# Designing a minibinder against TrbM

The starting design is a 71-residue minibinder that rests mainly through its third helix on TrbM from Paracoccaceae, possibly a single domain of that protein.

Target sequence: MKYLYLATAVLALSPAAADAGAIESACQRAGKPVSRALCSCIQSVADRTLSRSDQKLAAKLLRDPDKADEIRASRRNSHKAFWERYRAFGSRAEQTCS

Starting design: GEVVRFSPEDARSREGQRRILRELRRLVAAVPDVEEDNRLAFRIRWVLQNPGERDAEVAVALIAELQRRLA

Predicted starting complex, target first:
Amino acid sequence: MKYLYLATAVLALSPAAADAGAIESACQRAGKPVSRALCSCIQSVADRTLSRSDQKLAAKLLRDPDKADEIRASRRNSHKAFWERYRAFGSRAEQTCS
Amino acid sequence: GEVVRFSPEDARSREGQRRILRELRRLVAAVPDVEEDNRLAFRIRWVLQNPGERDAEVAVALIAELQRRLA
Repeated sequence: MKYLYLATAVLALSPAAADAGAIESACQRAGKPVSRALCSCIQSVADRTLSRSDQKLAAKLLRDPDKADEIRASRRNSHKAFWERYRAFGSRAEQTCS
Repeated sequence: GEVVRFSPEDARSREGQRRILRELRRLVAAVPDVEEDNRLAFRIRWVLQNPGERDAEVAVALIAELQRRLA
């Protein structure tokens, strides 16, 4: 029983780290006025609301406003759908992390 | 300091949007402790990264808030 619990706890403490913190990293890189604590909270919301691929694209948009404008204005259905999820993520993050 | 004001019509043009965002960045640099207010910091960051008329209108409201903090 103790061995199984310890092994389970180790696996639980080893999160799937691929792109973990991608949004947090982009947020911190952008600098003021956001704090490290705010960026961490925003990443937590992203983990609950965005797929891994959506988080990668969102992190890119946080670093590149021209890319954000391109996606927002795109006529592609996949970009339109992403933009809806991205804005919903932003609204959720504002409410959660404020 | 001088108070720069914007109208809703300013948010409807690309030039107006650029002027709004430039003033917002200037005020963020001038107002102390913005990062200690998570809601304000988040909203400023969001509008700086999200172009468009609606975000520019939010930016105008944020400028007014920051101006009040400098007064």

Binder Phe42 and Trp46 lie against the target helix spanning Tyr86 to Glu94, while binder Val28, Val34, Ala41 and Ile44 gather around target loop residue Pro33. All structures and outcomes here come from computation, not experiment.

## 1. Ala29→Asn/Glu35→Gln/Ala41→Gly

Q: Is this mutant expected to strengthen, weaken or preserve binding?

A: Weaken it greatly, by this estimate. No reliable bound structure emerges. Binder positions 29 and 35 only graze the target, whereas Ala41 presses on target Pro33. Glycine removes that methyl group and may loosen helix 3.

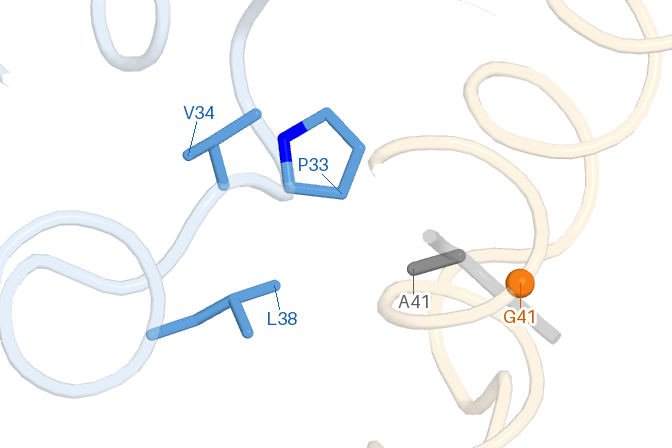
Ala41→Gly near target Pro33, Val34 and Leu38, with old side chains gray, new ones orange and target residues blue. In every panel, a dashed line is a polar contact in that particular model; the text follows the consensus of the predictions, so the two can differ.

## 2. Val28→Ala/Ala41→Trp

Q: Is this a stronger or weaker predicted binder than the best design so far?

A: Much weaker. Both original residues touch target Pro33, and the mutant cannot be placed with confidence. Tryptophan may be too bulky here, and trimming Val28 in helix 2 may add to the loss.

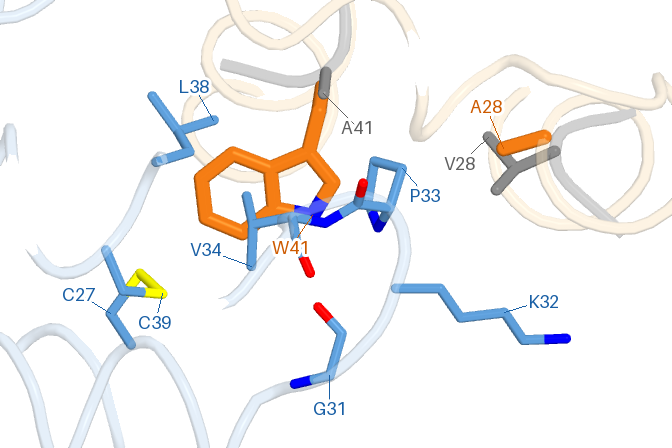
Ala41→Trp and Val28→Ala, laid onto the earlier pose, near target Lys32, Pro33 and Val34.

## 3. Val34→Ile/Phe42→His/Trp46→Phe

Q: What is the computed verdict on this mutant?

A: Very unfavourable; predicted binding drops sharply. Again the placement is uncertain. The changes enlarge a loop contact with target Pro33 and shrink both helix 3 aromatics. Polar histidine probably suits target Ile42, Gly90 and Ala93 poorly.

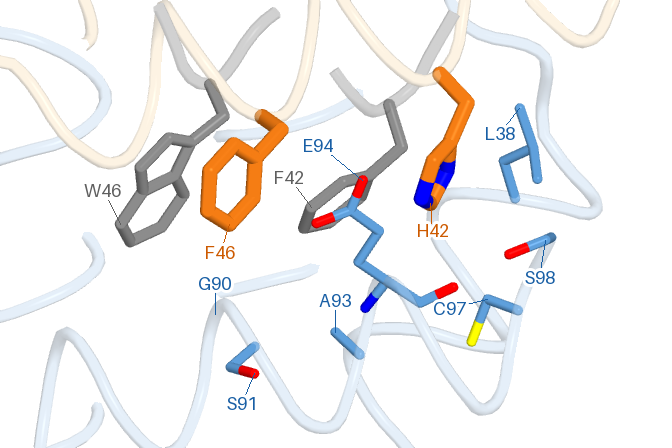
Phe42→His and Trp46→Phe near target Gly90, Ala93 and Glu94.

## 4. Glu35→Ala/Glu36→Ala/Arg45→Phe

Q: Should these changes strengthen, weaken or preserve binding?

A: Strengthen it greatly, by this estimate, and all are carried forward. Arg45 in helix 3 touches target Ala30 and Val34; phenylalanine also reaches Cys27 and Leu62. A ring plausibly suits this nonpolar patch better than a charge, though the loop alanines, which hardly engage the target, may contribute.

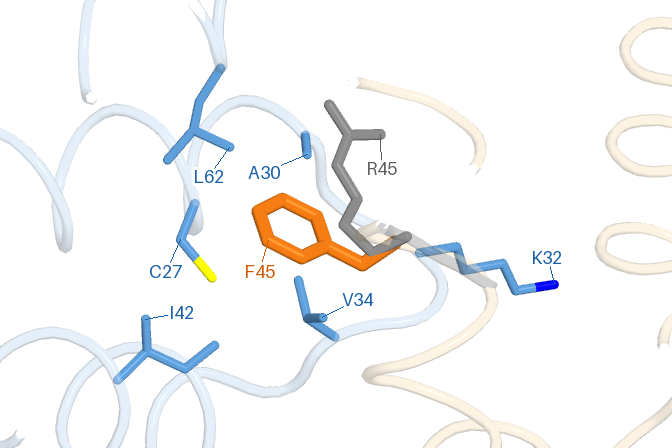
Arg45→Phe among target Cys27, Ala30, Val34 and Leu62.

## 5. Arg43→Lys/Phe45→Tyr

Q: Is this mutant predicted to bind more strongly or more weakly?

A: Neither; it is about on par and is not kept. Lysine still touches target Glu94 but loses the salt bridge. Tyrosine retains the ring's contacts and adds target Ile42. Both changes may be tolerated, or they may offset each other.

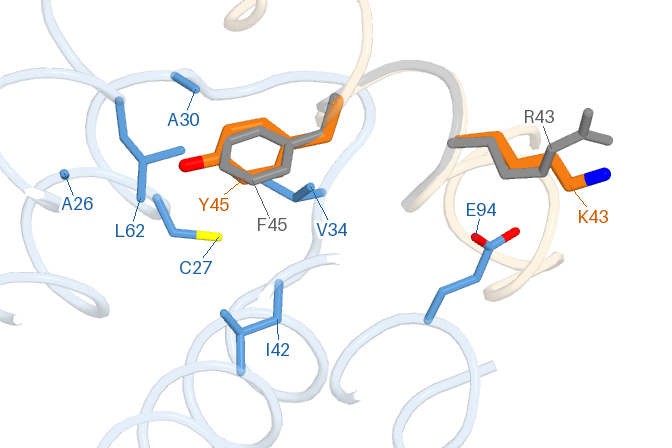
Phe45→Tyr and Arg43→Lys near target Val34, Ile42, Leu62 and Glu94.

## 6. Leu21→Arg/Ala35→Glu

Q: How does the prediction judge this pair?

A: Favourably; computed binding rises, and both changes stay. The restored loop glutamate leans on target Pro33, which alanine only brushes. Position 21 in helix 2 makes no lasting contact before or after, so contacts explain the gain only partly.

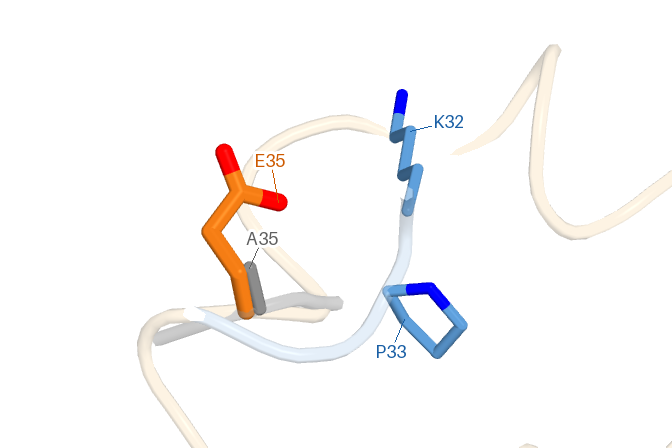
Ala35→Glu beside target Lys32 and Pro33.

## 7. Glu15→Lys/Val28→Ala/Asn50→Met

Q: What is the estimated effect on binding?

A: It weakens, by this estimate. Binder position 28 loses its packing and backbone hydrogen bond with target Lys32. Loop residue Asn50 hydrogen-bonds to target Tyr86, whereas methionine rests on Trp83 instead. Either loss could matter; binder position 15 stays clear of the target.

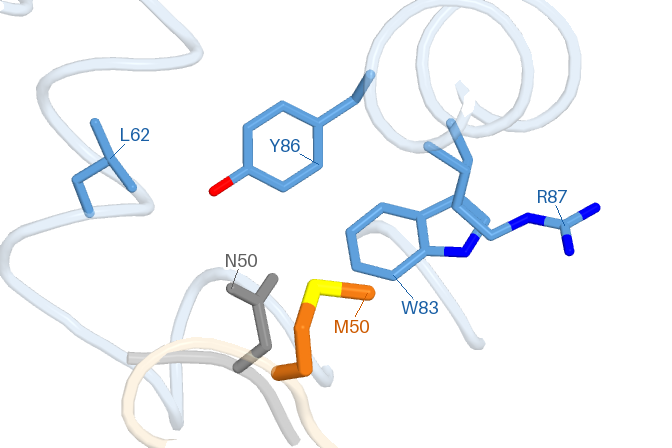
Asn50→Met near target Trp83 and Tyr86.

## 8. Ala29→Lys/Asn38→Gln/Arg39→Lys

Q: Is this a stronger or weaker predicted binder than the best design so far?

A: Neither; it is about level and is set aside. In helix 3, glutamine preserves the hydrogen bond to the backbone of target Cys97, and Lys39 still meets target Ser98. Binder position 29 remains peripheral. Similar chemistry apparently does the same job.

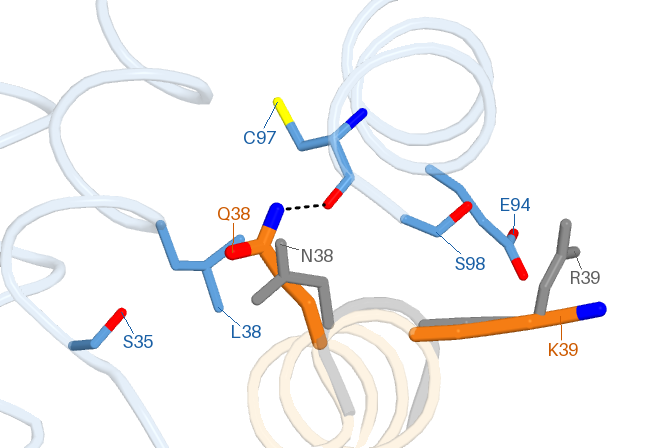
Asn38→Gln and Arg39→Lys near target Leu38, Cys97 and Ser98.

## 9. Arg14→Gln/Phe42→Leu/Arg43→Ser

Q: What verdict does this mutant receive?

A: Very unfavourable; predicted binding falls steeply. Salt bridges from binder Arg14 to target Asp69 and from Arg43 to target Glu94 vanish. Leucine shifts from target Gly90 and Ala93 toward Leu38 and Cys97, and binder Trp46 and Asn50 lose their packing on target Tyr86. The damage may be shared.

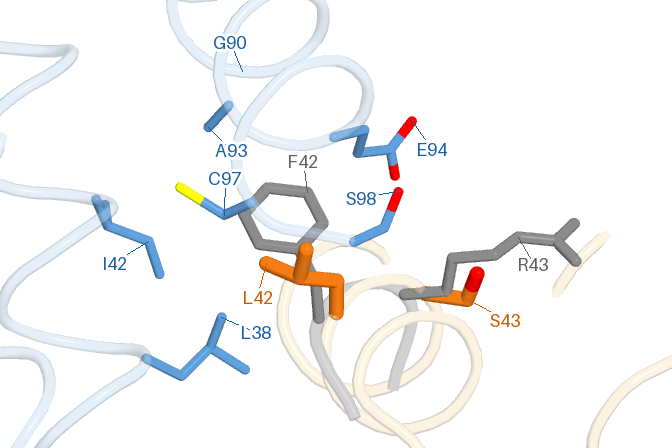
Phe42→Leu and Arg43→Ser near target Ile42, Gly90 and Glu94.

## 10. Ala41→His/Arg43→Lys

Q: Is binding expected to strengthen, weaken or hold?

A: Weaken greatly, by this estimate. Histidine adds hydrogen bonds to the backbone of target Pro33 and Val34, but binder Phe42 leaves target Gly90, and Lys43 scarcely reaches target Glu94. Since mutant 5 tolerates that lysine, histidine is the likelier cause, perhaps wedging helix 3 out of place.

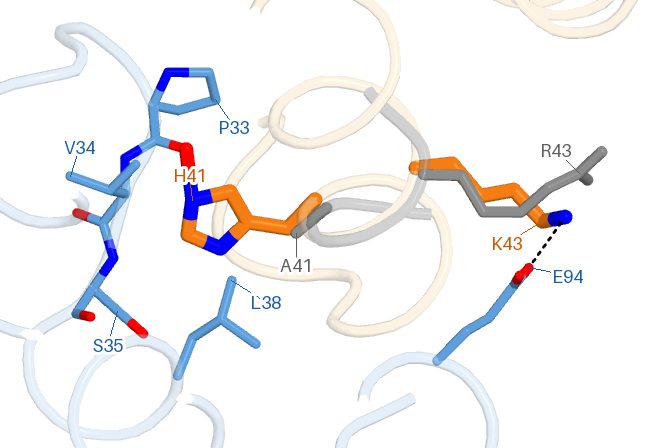
Ala41→His and Arg43→Lys near target Pro33, Val34 and Glu94.

## 11. Val28→Ala/Asn38→Ser/Asn50→Met

Q: Is this mutant modelled as a stronger or weaker binder?

A: Weaker. As in mutant 7, the binder loses its hold on target Lys32 and its hydrogen bond to Tyr86. Serine, shorter than asparagine, also drops the bond to target Cys97. Methionine's contacts with target Trp83 and Arg87 apparently do not compensate.

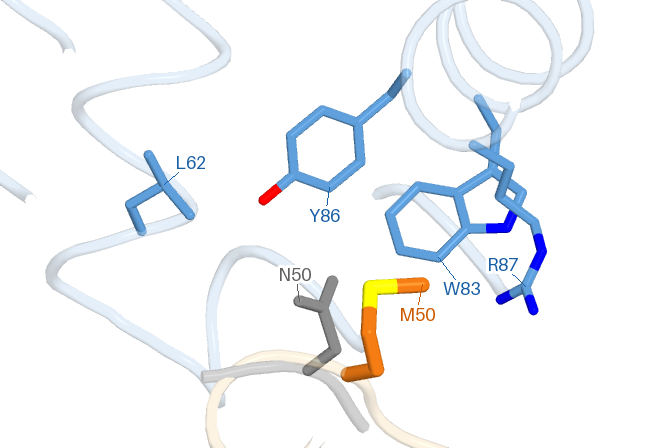
Asn50→Met near target Trp83, Tyr86 and Arg87.

## 12. Phe42→Asn/Phe45→His

Q: What is the computed verdict on these changes?

A: Very unfavourable; predicted binding is far lower. Asparagine bonds to the backbone of target Glu94 but abandons Ile42, Gly90 and Ala93. Histidine retains only target Val34. Polar side chains seem poor substitutes for rings on these nonpolar surfaces.

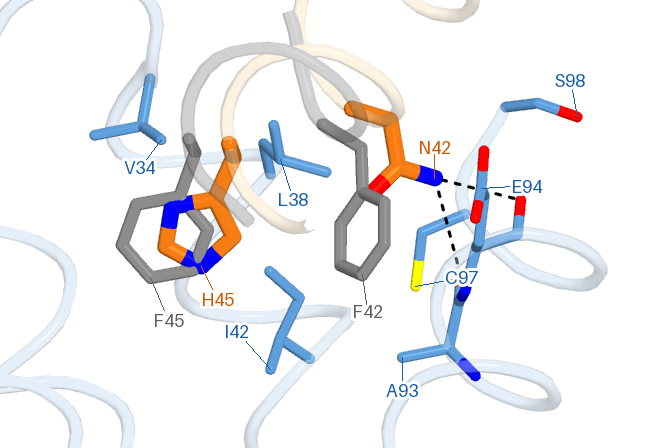
Phe42→Asn and Phe45→His near target Val34, Ile42 and Glu94.

## 13. Val28→Ile/Asn38→Gly/Ile63→Val

Q: Should this mutant strengthen, weaken or preserve binding?

A: Weaken it, by this estimate. Isoleucine touches target Lys32 but loses the backbone bond and the Pro33 contact. Glycine gives up the bond to target Cys97 and may destabilize helix 3. Binder position 63, in helix 4, lies outside the interface.

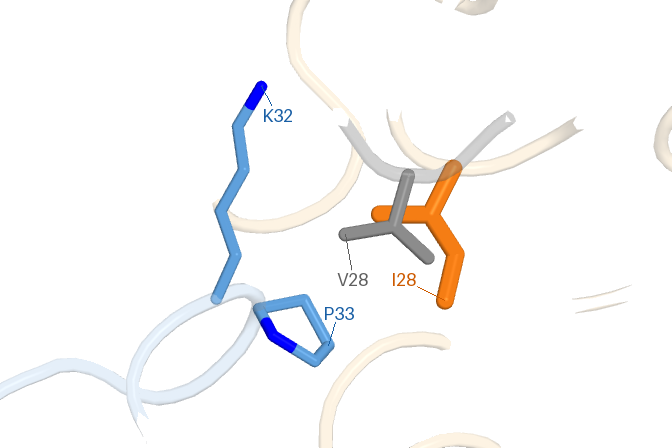
Val28→Ile beside target Lys32 and Pro33.

## 14. Pro51→Thr/Arg54→Glu

Q: Is this a stronger or weaker predicted binder than the best design so far?

A: Stronger, and both loop changes are adopted. Threonine surrenders proline's contacts with target Ala68, Asp69, Arg72 and Trp83. Glutamate, replacing an idle arginine, rests against target Arg72, hydrogen-bonds to Trp83 and forms a salt bridge with Arg87. An acid plausibly suits this basic patch. Helix 2 also adjusts, with binder Arg14 moving from target Asp69 to Asp66, Gln17 bonding to Asp69 and Arg21 reaching Pro65.

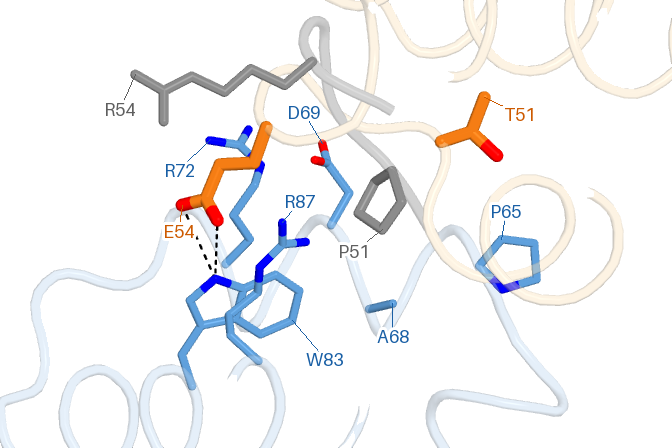
Pro51→Thr and Arg54→Glu near target Arg72, Trp83 and Arg87.

## 15. Arg21→Gly/Arg39→Glu/Asp55→Glu

Q: How does the prediction judge this mutant?

A: Very unfavourably; computed binding falls sharply. Glycine removes Arg21's salt bridge with target Asp66, and lengthening loop residue Asp55 forfeits one with target Arg87. Binder Glu39 still touches target Ser98 but may bring unwelcome negative charge near Glu94.

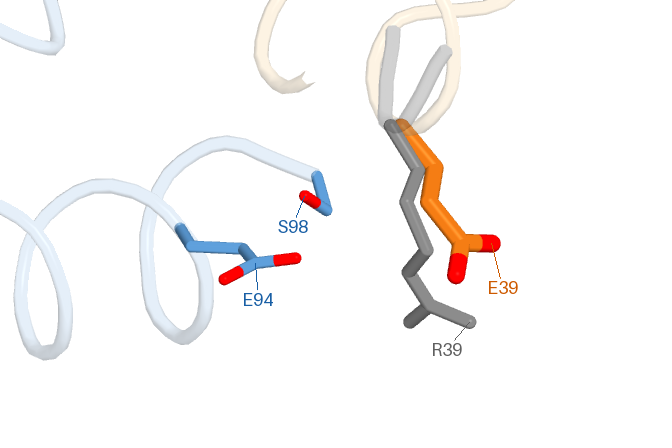
Arg39→Glu near target Glu94 and Ser98.

## 16. Phe45→Tyr/Glu54→Thr

Q: What is the estimated effect of this pair?

A: Binding weakens, by this estimate. Tyrosine keeps the same contacts and is tolerated in mutant 5, so suspicion falls on threonine, which loses touch with the target. Binder Glu53 takes over target Trp83 and Arg87, but apparently not well enough.

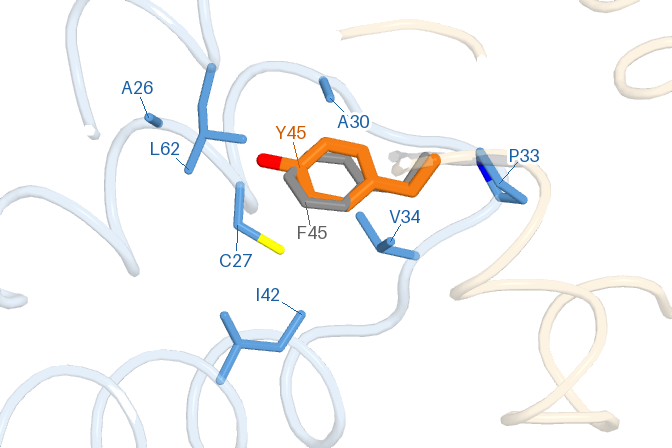
Phe45→Tyr among target Cys27, Ala30, Val34, Ile42 and Leu62.

## 17. Arg14→Pro/Gln17→Glu/Ala41→Ser

Q: Is this mutant predicted to bind more strongly or more weakly?

A: Much more weakly. Proline removes the salt bridge to target Asp66 and may distort helix 2. Glu17 pairs with target Arg72 but sits close to the like charge of Asp69, while binder Glu53 and Glu54 lose contacts with that arginine. Serine's new bond to the backbone of target Pro33 brings no rescue.

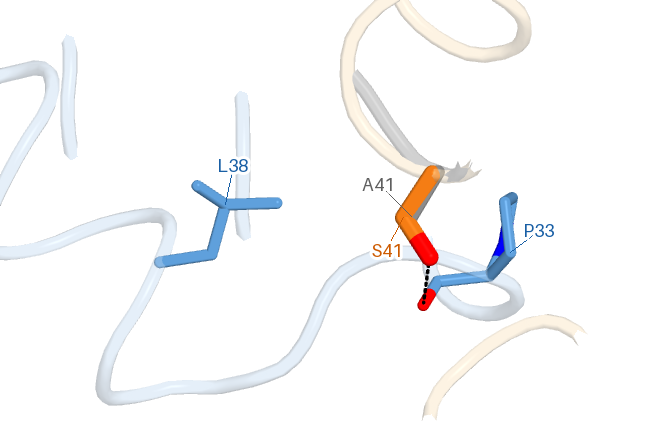
Ala41→Ser near target Pro33 and Leu38.

## What this target wants

Mutant 14 is the best design overall, with a confidently modelled interface and far better predicted binding than the start. It carries Leu21→Arg/Glu36→Ala/Arg45→Phe/Pro51→Thr/Arg54→Glu.

Final design: GEVVRFSPEDARSREGQRRIRRELRRLVAAVPDVEADNRLAFRIFWVLQNTGEEDAEVAVALIAELQRRLA

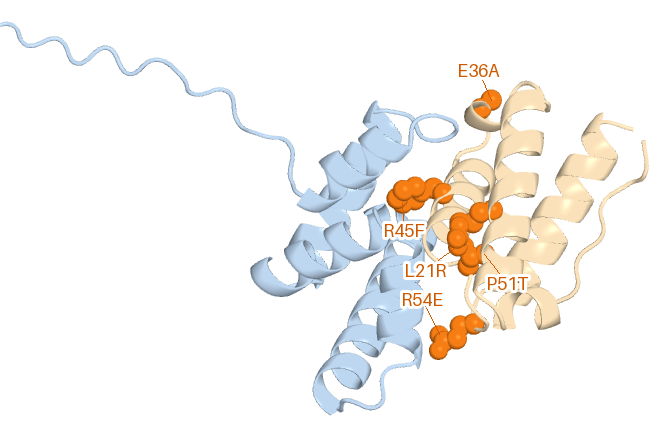
The final complex, target pale blue and binder pale orange, with side chains that differ from the start as orange spheres.

The predictions favor an aromatic core on helix 3: Phe42 against target Ile42, Gly90 and Ala93, phenylalanine or perhaps tyrosine at 45 against target Ala30, Val34 and Leu62, and Trp46 against target Tyr86 and Phe89. Beside target Pro33, they favor compact, nonpolar Val28 and Ala41.

Around that core, they favor complementary polar groups: binder Arg14 and Arg21 facing target Asp66, Gln17 facing Asp69, a basic residue at 43 facing Glu94, and acids at 53 to 55 facing Arg72 and Arg87. Amides at binder positions 38 and 50 can hydrogen-bond to target Cys97 and Tyr86.

They disfavor replacing Ala41, putting smaller or polar residues in the aromatic core, and placing glycine or proline in the contacting helices. Since every mutant combines changes, these preferences for individual positions remain inferences.